Side-chain changes in a minibinder designed against a Microviridae nonstructural protein

The starting design was a 94-residue minibinder built largely from β-strands, and it had no reliable placement on its target, a nonstructural protein (or one domain of it) from an unclassified member of the Microviridae. All structures and effects described here were computed, and none was determined by experiment.

Target sequence: MAQLLMAYQMRDVRNDVTFDPFFCFSDGEAKRRIRTLLACPQGSNAFCSHPTEFELYRVGSYDRCKVGFDSCVPVSLGVLSDL

Starting design: GKEVFFLKLGKDLYLKAFVQRYIYKGKERDLLIVVITKKGKIYGIDVFLIEEDTLYTLASLKVKIKSKNKKETALKVAKEKVKNFDDLEKYKVN

Predicted starting complex, target first:
């Protein structure tokens, strides 16, 4: 059983537009999902069309073993093109 | 259920997520219920089953619902969409 459930969010590097977060059990899993998203045909979504314009952030975590919520200052995991 | 995320997504646009624990057939099971609201209305409800290291999507709804108690409304919708949810309700853990 994974101990942490984490929330992740893509953010536009040029403005304050936020997207719906998604949930993973590790940063590696989150990055894998982004790499899969970027493998789509060019023009099928904004991320694969403009991967230098978005960043991936970890925005919170939930510790299932401690039954505790821990919101954090968002931590950048990098621009999508560099993942 | 315990609130595990609260995020401001934009102007008048919010996300709240809750984990609700159940005991079903001797197993503790967790549901992650995500509610997206805009201007005080529910715009989205996602229900995930947390099992081991995997999230299973049980429901993903785009709706527009006025509600005084958004958590209660989301739990009722989750119950309707999860085939075995009524059985899980009998084993609810506080």
């Amino acid at each position: 059983m994974a101990q942490l459930l984490m929330a992740y969010q893509m953010r536009d590097v040029r403005n304050d537009v936020t997207f719906d977060p998604f949930f993973c059990f590790s940063d590696g899993e989150a990055k894998r999902r982004i790499r899969t998203l970027l493998a789509c045909p060019q023009g099928s979504n904004a991320f694969c069309s403009h991967p230098t314009e978005f960043e991936l952030y970890r925005v919170g975590s939930y510790d299932r073993c401690k039954v505790g919520f821990d919101s954090c200052v968002p931590v950048s995991l990098g621009v999508l093109s560099d993942l | 259920g315990k609130e595990v995320f609260f995020l401001k997504l934009g102007k008048d646009l919010y996300l709240k997520a809750f984990v609700q624990r159940y005991i079903y057939k001797g197993k503790e099971r967790d549901l992650l219920i995500v509610v997206i609201t805009k201007k005080g209305k529910i715009y989205g409800i996602d229900v995930f089953l947390i099992e081991e290291d995997t999230l299973y999507t049980l429901a993903s709804l785009k709706v527009k619902i006025k509600s005084k108690n958004k958590k209660e409304t989301a739990l009722k919708v989750a119950k309707e969409k999860v085939k075995n949810f009524d059985d899980l309700e009998k084993y609810k853990v506080n």

Each step altered the template, meaning the best design so far. Changed positions always belong to the binder, and target residues are identified as such.

Step 1 changed V to D at position 4, F to N at position 5, L to F at position 32 and D to Q at position 46. With these changes, predicted recognition of the target improved greatly. The binder now had a defined position, with F32, on its third strand, lying against target L5, F23 and Y62, a hydrophobic patch suited to an aromatic ring. Q46 hydrogen-bonded to the backbone of target P21. In the N-terminal loop, N5 grazed target V67, G68 and F69, while D4 had no consistent partner. This variant became the template.

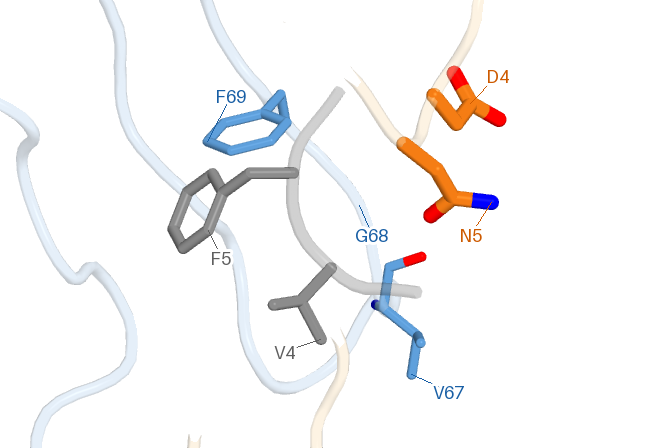
F to N at position 5 and V to D at position 4 near target V67, G68 and F69, with old side chains gray, new ones orange and target residues blue. Throughout, dashed lines are the polar contacts of just the one model drawn; some don't hold up in repeat predictions, and the text doesn't count them.

Step 2 changed N to H at position 5, G to L at position 10, D to Y at position 53 and L to I at position 55. Against the target, this form was predicted to perform far worse than the template. It could not be placed reliably. L55 had rested on target L5, F23 and F25, where a β-branched replacement may have fitted poorly, but the other changes, at lightly touching positions, could also have been responsible.

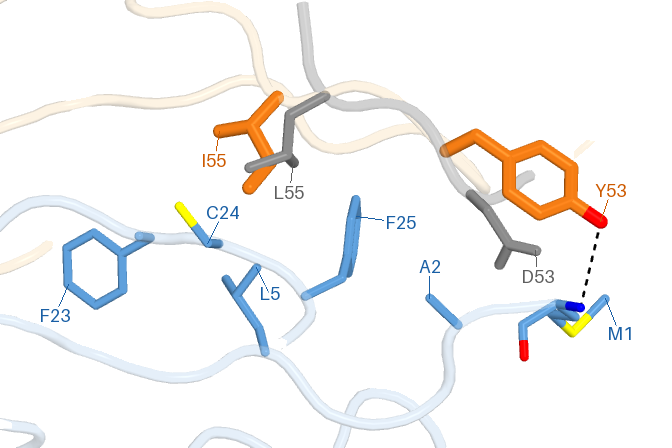
L to I at position 55 and D to Y at position 53, with target M1, A2, L5 and F23 to F25.

Step 3 reverted D to V at position 4 and F to L at position 32. Compared with the template, predicted binding was much weaker. V4 gained packing and a backbone hydrogen bond with target F69, but L32 also met F69 and no longer covered target L5, F23 and Y62. Since D4 had lacked a partner, losing the aromatic ring seemed the likelier cause.

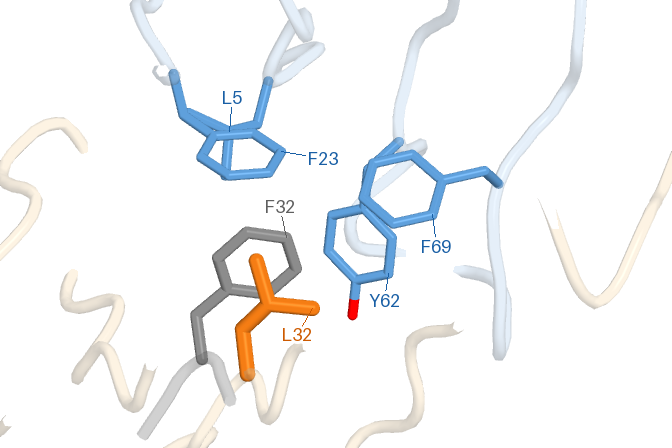
F to L at position 32, with target L5, F23, Y62 and F69.

Step 4 changed F to H at position 48 and T to E at position 57. In models of the complex, the variant bound more favorably than the template. H48 kept a ring against target F23, and E57, on the fifth strand, formed a salt bridge with target R33 where threonine had made no lasting contact. The new charge pair was a plausible source of the gain, although binder D30 lost its bridge to target R64. Both changes were carried forward.

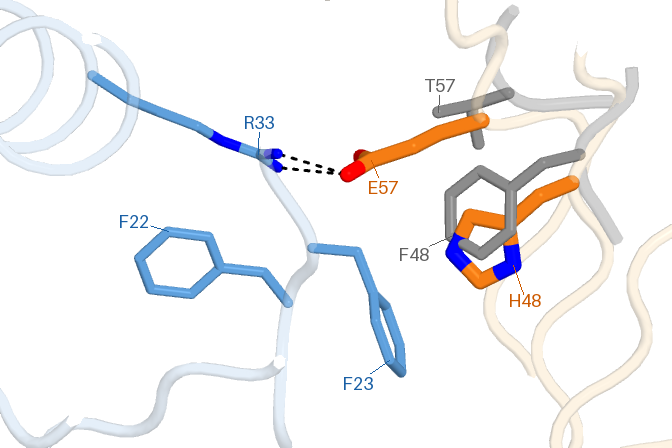
F to H at position 48 and T to E at position 57, with target F22, F23 and R33.

Step 5 changed R to Q at position 21 and I to L at position 50. The resulting binder was expected to bind about as avidly as the template. Q21 gave up the arginine's hydrogen bond to the backbone of target R64, while L50 settled more closely against target L5, F25 and R64. The effects may have offset each other, and the template was retained.

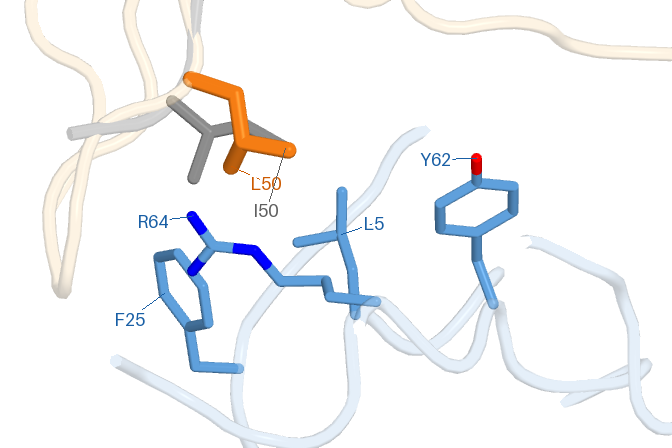
I to L at position 50, with target L5, F25, Y62 and R64.

Step 6 changed I to T at position 50 and D to T at position 53. The mutant was predicted to bind far less avidly than the template. No dependable arrangement of the complex emerged. The loop residue D53 had touched target M1, hydrogen-bonded to the backbone of target A2 and paired with target R64. Threonine removed that charge and also made position 50 more polar beside target L5 and F25; either could have mattered.

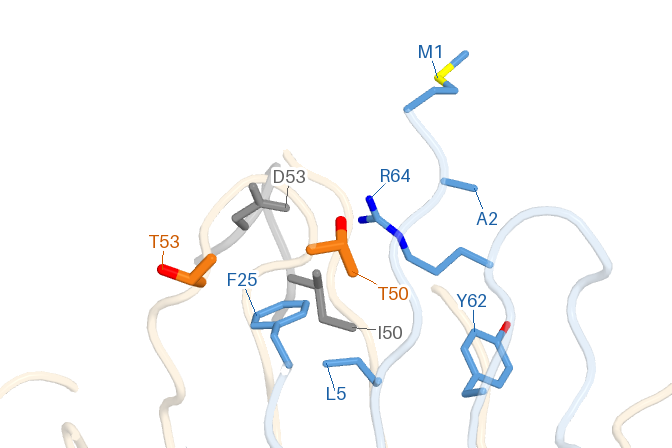
D to T at position 53 and I to T at position 50, with target M1, A2, L5, F25, Y62 and R64.

Step 7 changed L to Y at position 7, E to M at position 52, E to S at position 57 and K to R at position 62. With these substitutions, predicted recognition deteriorated sharply. The binder again lacked a settled position. L7, on the first strand, had lain against target G60, F69 and S71, where tyrosine may have been too bulky, and serine could not replace the bridge from E57 to target R33. E52 had contacted target M1 and R64, and K62 had paired with target D20.

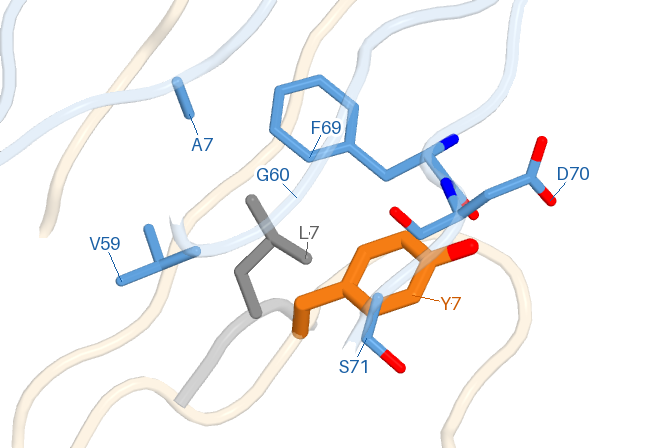
L to Y at position 7, laid onto the earlier pose, with target A7, V59, G60 and F69 to S71.

Step 8 changed L to N at position 15 and D to N at position 53. This form performed far worse than the template in the predictions. L15, on the second strand, had packed against target P21 and F69, whereas N15 only brushed target Q9 and P21, suggesting that an amide suited this nonpolar surface poorly. N53 traded the aspartate's contacts for a hydrogen bond to target Q3, and binder L9 lost its backbone hydrogen bond to target Q9.

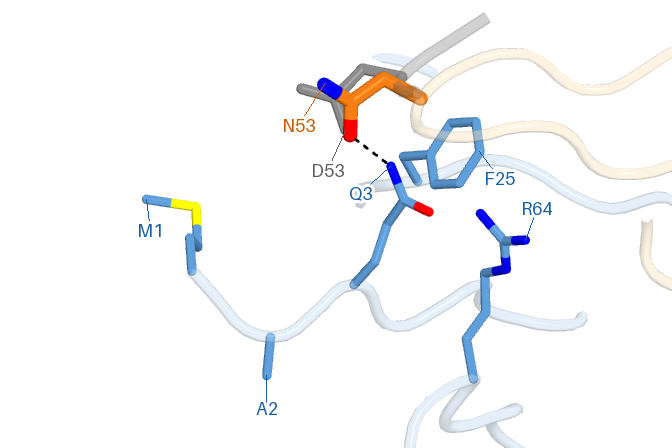
D to N at position 53, with target M1, A2, Q3, F25 and R64.

Step 9 changed V to W at position 19 and I to V at position 36. Relative to the template, computed binding was weaker. V19 had touched target Y62 and V67, but W19 kept only V67, while V36 still met target P21. The backbone bond between binder L9 and target Q9 was lost, perhaps because the large indole disturbed the fit.

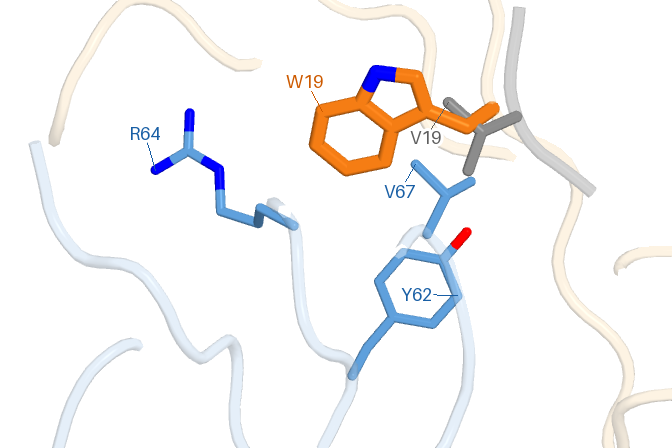
V to W at position 19, with target Y62, R64 and V67.

Step 10 changed L to I at position 9, A to M at position 17, D to T at position 53 and E to W at position 57. In the modelled complex, the variant bound less favorably than the template. I9 kept the backbone bond to target Q9 but stopped packing against that residue. M17 reached beyond target F69 to F23 and Y62, and W57 lay on target F22. This added packing apparently did not offset the losses, which included the salt bridges to target R33 and R64 from positions 57 and 53.

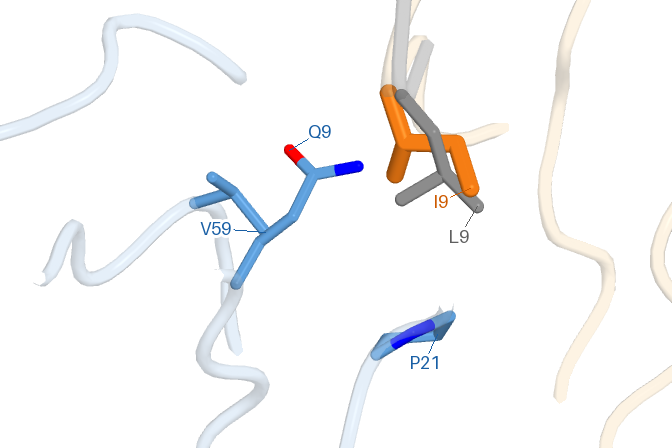
L to I at position 9, with target Q9, P21 and V59.

Step 11 changed I to L at position 36 and D to Q at position 53. This binder was expected to bind roughly as avidly as the template, which stayed in place. L36 preserved the contact with target P21. Q53 merely skimmed target Q3 and F25, but binder D30 took over the pairing with target R64. The contacts of D53 thus appeared dispensable, which pointed toward position 15 as the larger problem in step 8.

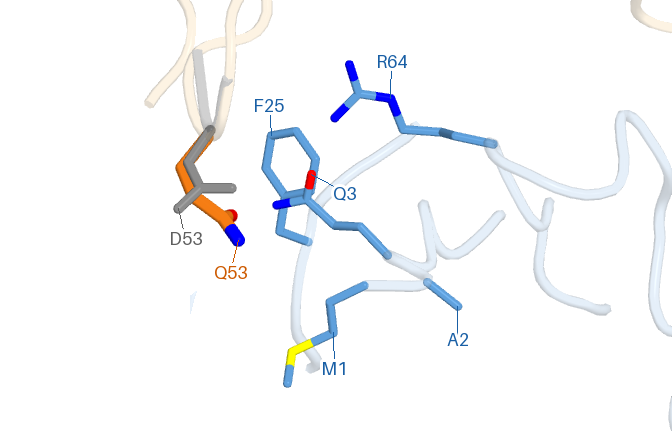
D to Q at position 53, with target M1, A2, Q3, F25 and R64.

Step 12 changed E to L at position 3 and Q to K at position 46. The mutant was predicted to bind much as the template did, and was not adopted. Where E3 had only grazed target V67, L3 lay along target K66, G68, F69 and D70. K46, also a hydrogen-bond donor, kept the bond to the backbone of target P21. Binder L9, V19 and H48 lost contacts, possibly cancelling any benefit.

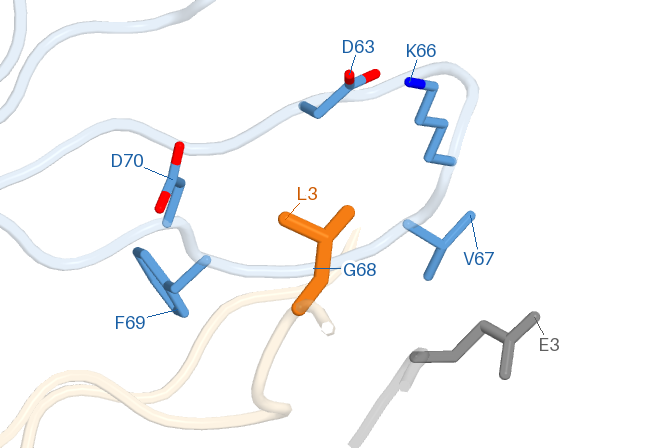
E to L at position 3, with target D63 and K66 to D70.

Step 13 changed L to I at position 13 and D to E at position 53. With both in place, predicted recognition continued essentially unaltered, and the template was kept. Either residue at position 13 scarcely reached target T18. The longer E53 touched target A2 without bridging to target R64, which again paired with binder D30.

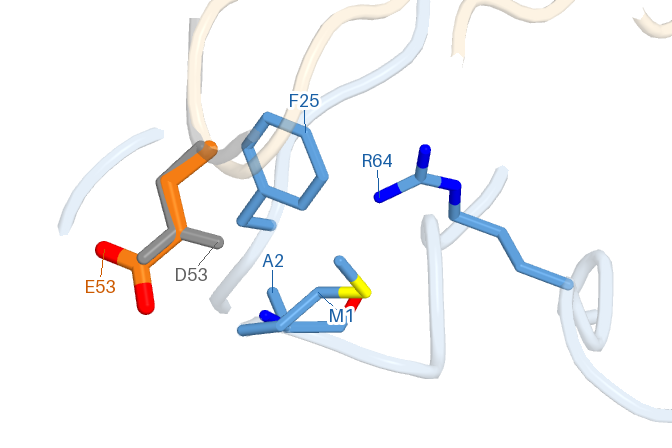
D to E at position 53, with target M1, A2, F25 and R64.

Step 14 changed H to F at position 48 and K to R at position 62. This form was predicted to perform on a par with the template, and did not replace it. Either ring lay against target F23, and either basic side chain paired with target D20. The bridge from binder E57 to target R33 disappeared without evident cost, leaving its part in the step 4 gain uncertain.

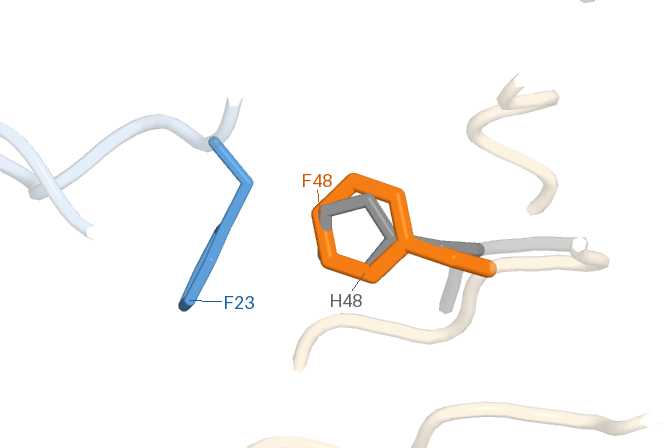
H to F at position 48, with target F23.

Step 15 changed L to Y at position 9, I to F at position 36, D to F at position 53 and E to Q at position 57. Set against the template, predicted binding was far weaker. Y9 exchanged target Q9 and P21 for F19 and D20, and F36 spread from target P21 onto D20. F53 and Q57 made no salt bridges. The binder shifted, and its L7 left target G60, F69 and S71, suggesting that the larger rings had crowded the region around target P21.

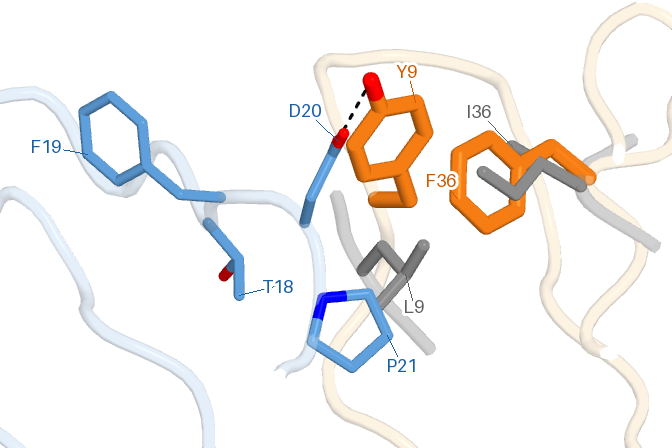
L to Y at position 9 and I to F at position 36, with target T18 to P21.

Step 16 changed L to V at position 15, A to T at position 17, I to D at position 50 and D to S at position 53. In the models, the variant bound far less favorably than the template. Its placement was unreliable, so no single cause could be identified. Shortening L15 and adding polarity at position 17 could have spoiled their packing on target F69, while D50 introduced charge near the hydrophobic target residues L5 and F25.

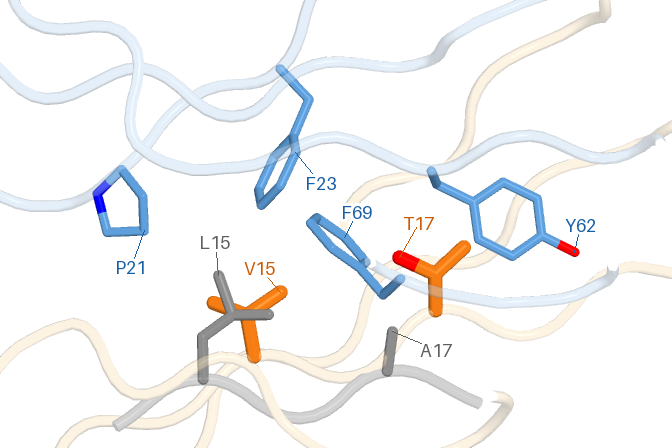
L to V at position 15 and A to T at position 17, with target P21, F23, Y62 and F69.

Step 17 changed A to D at position 17 and K to L at position 62. This binder was expected to bind much less avidly than the template. In place of a methyl group on target F69, D17 put a carboxylate against target Y62 and F69, where shedding its water was probably costly. L62 could not pair with target D20, and the binder moved on the target.

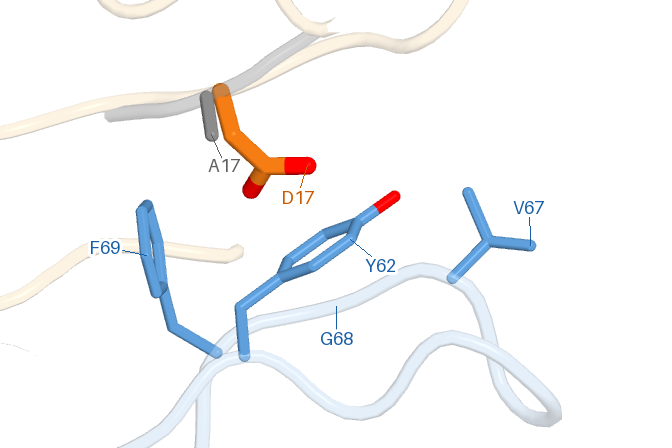
A to D at position 17, with target Y62 and V67 to F69.

Step 18 changed V to T at position 34 and F to I at position 85. The mutant was predicted to bind more avidly than the template. T34, on the third strand, met target F23 as the similarly shaped valine had, and position 85 made no persistent target contact with either residue. Binder Q46 gained packing against target P21, but the contacts did not otherwise explain the improvement. This variant became the template.

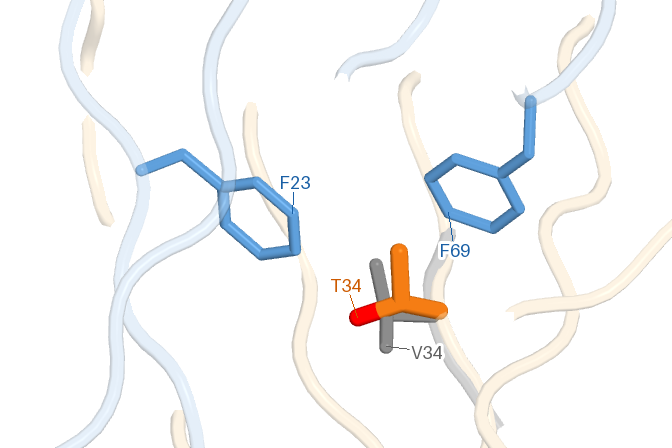
V to T at position 34, with target F23 and F69.

Step 19 changed Y to S at position 43 and G to V at position 44. With this pair, predicted recognition remained about the same, and the template was kept. Position 43, on the fourth strand, had no regular target partner before or after. V44 added a contact with target D20, while binder Q46 lost its packing on target P21.

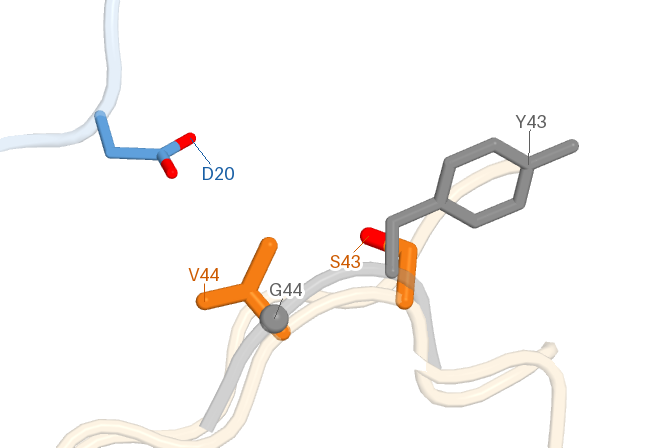
G to V at position 44 and Y to S at position 43, with target D20.

The best design was that of step 18, carrying D4, N5, F32, T34, Q46, H48, E57 and I85. It had a confidently modelled interface and was predicted to bind far better than the starting design.

Final design: GKEDNFLKLGKDLYLKAFVQRYIYKGKERDLFITVITKKGKIYGIQVHLIEEDTLYELASLKVKIKSKNKKETALKVAKEKVKNIDDLEKYKVN

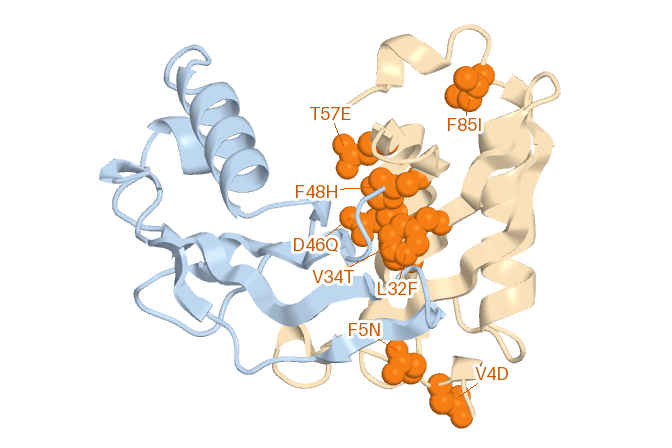
The final complex, with the target pale blue, the binder pale orange and side chains differing from the start shown as orange spheres.

Overall, the predictions favored close coverage of the target's nonpolar surface at L5, P21, F23, Y62 and F69, although the grouped changes made individual preferences inferences. On the binder, this meant an aromatic F32, leucines at positions 7, 9 and 15, a small nonpolar A17, a compact V19, I or L at position 36, and H or F at position 48, with T34 also against target F23. Hydrogen bonds came from binder N5 and Q46 to the backbone of target F69 and P21, and from the backbone of binder L9 to target Q9.

Around that surface, the favored designs offered complementary charges: K or R at position 62 for target D20, E57 for target R33, and D53 or D30 for target R64. The bridges from positions 53 and 57 could each be lost without clear penalty. The predictions disfavored variants with bulky aromatics at positions 7, 9, 19 or 36, polar or charged residues at positions 15, 17 or 50, or leucine in place of F32.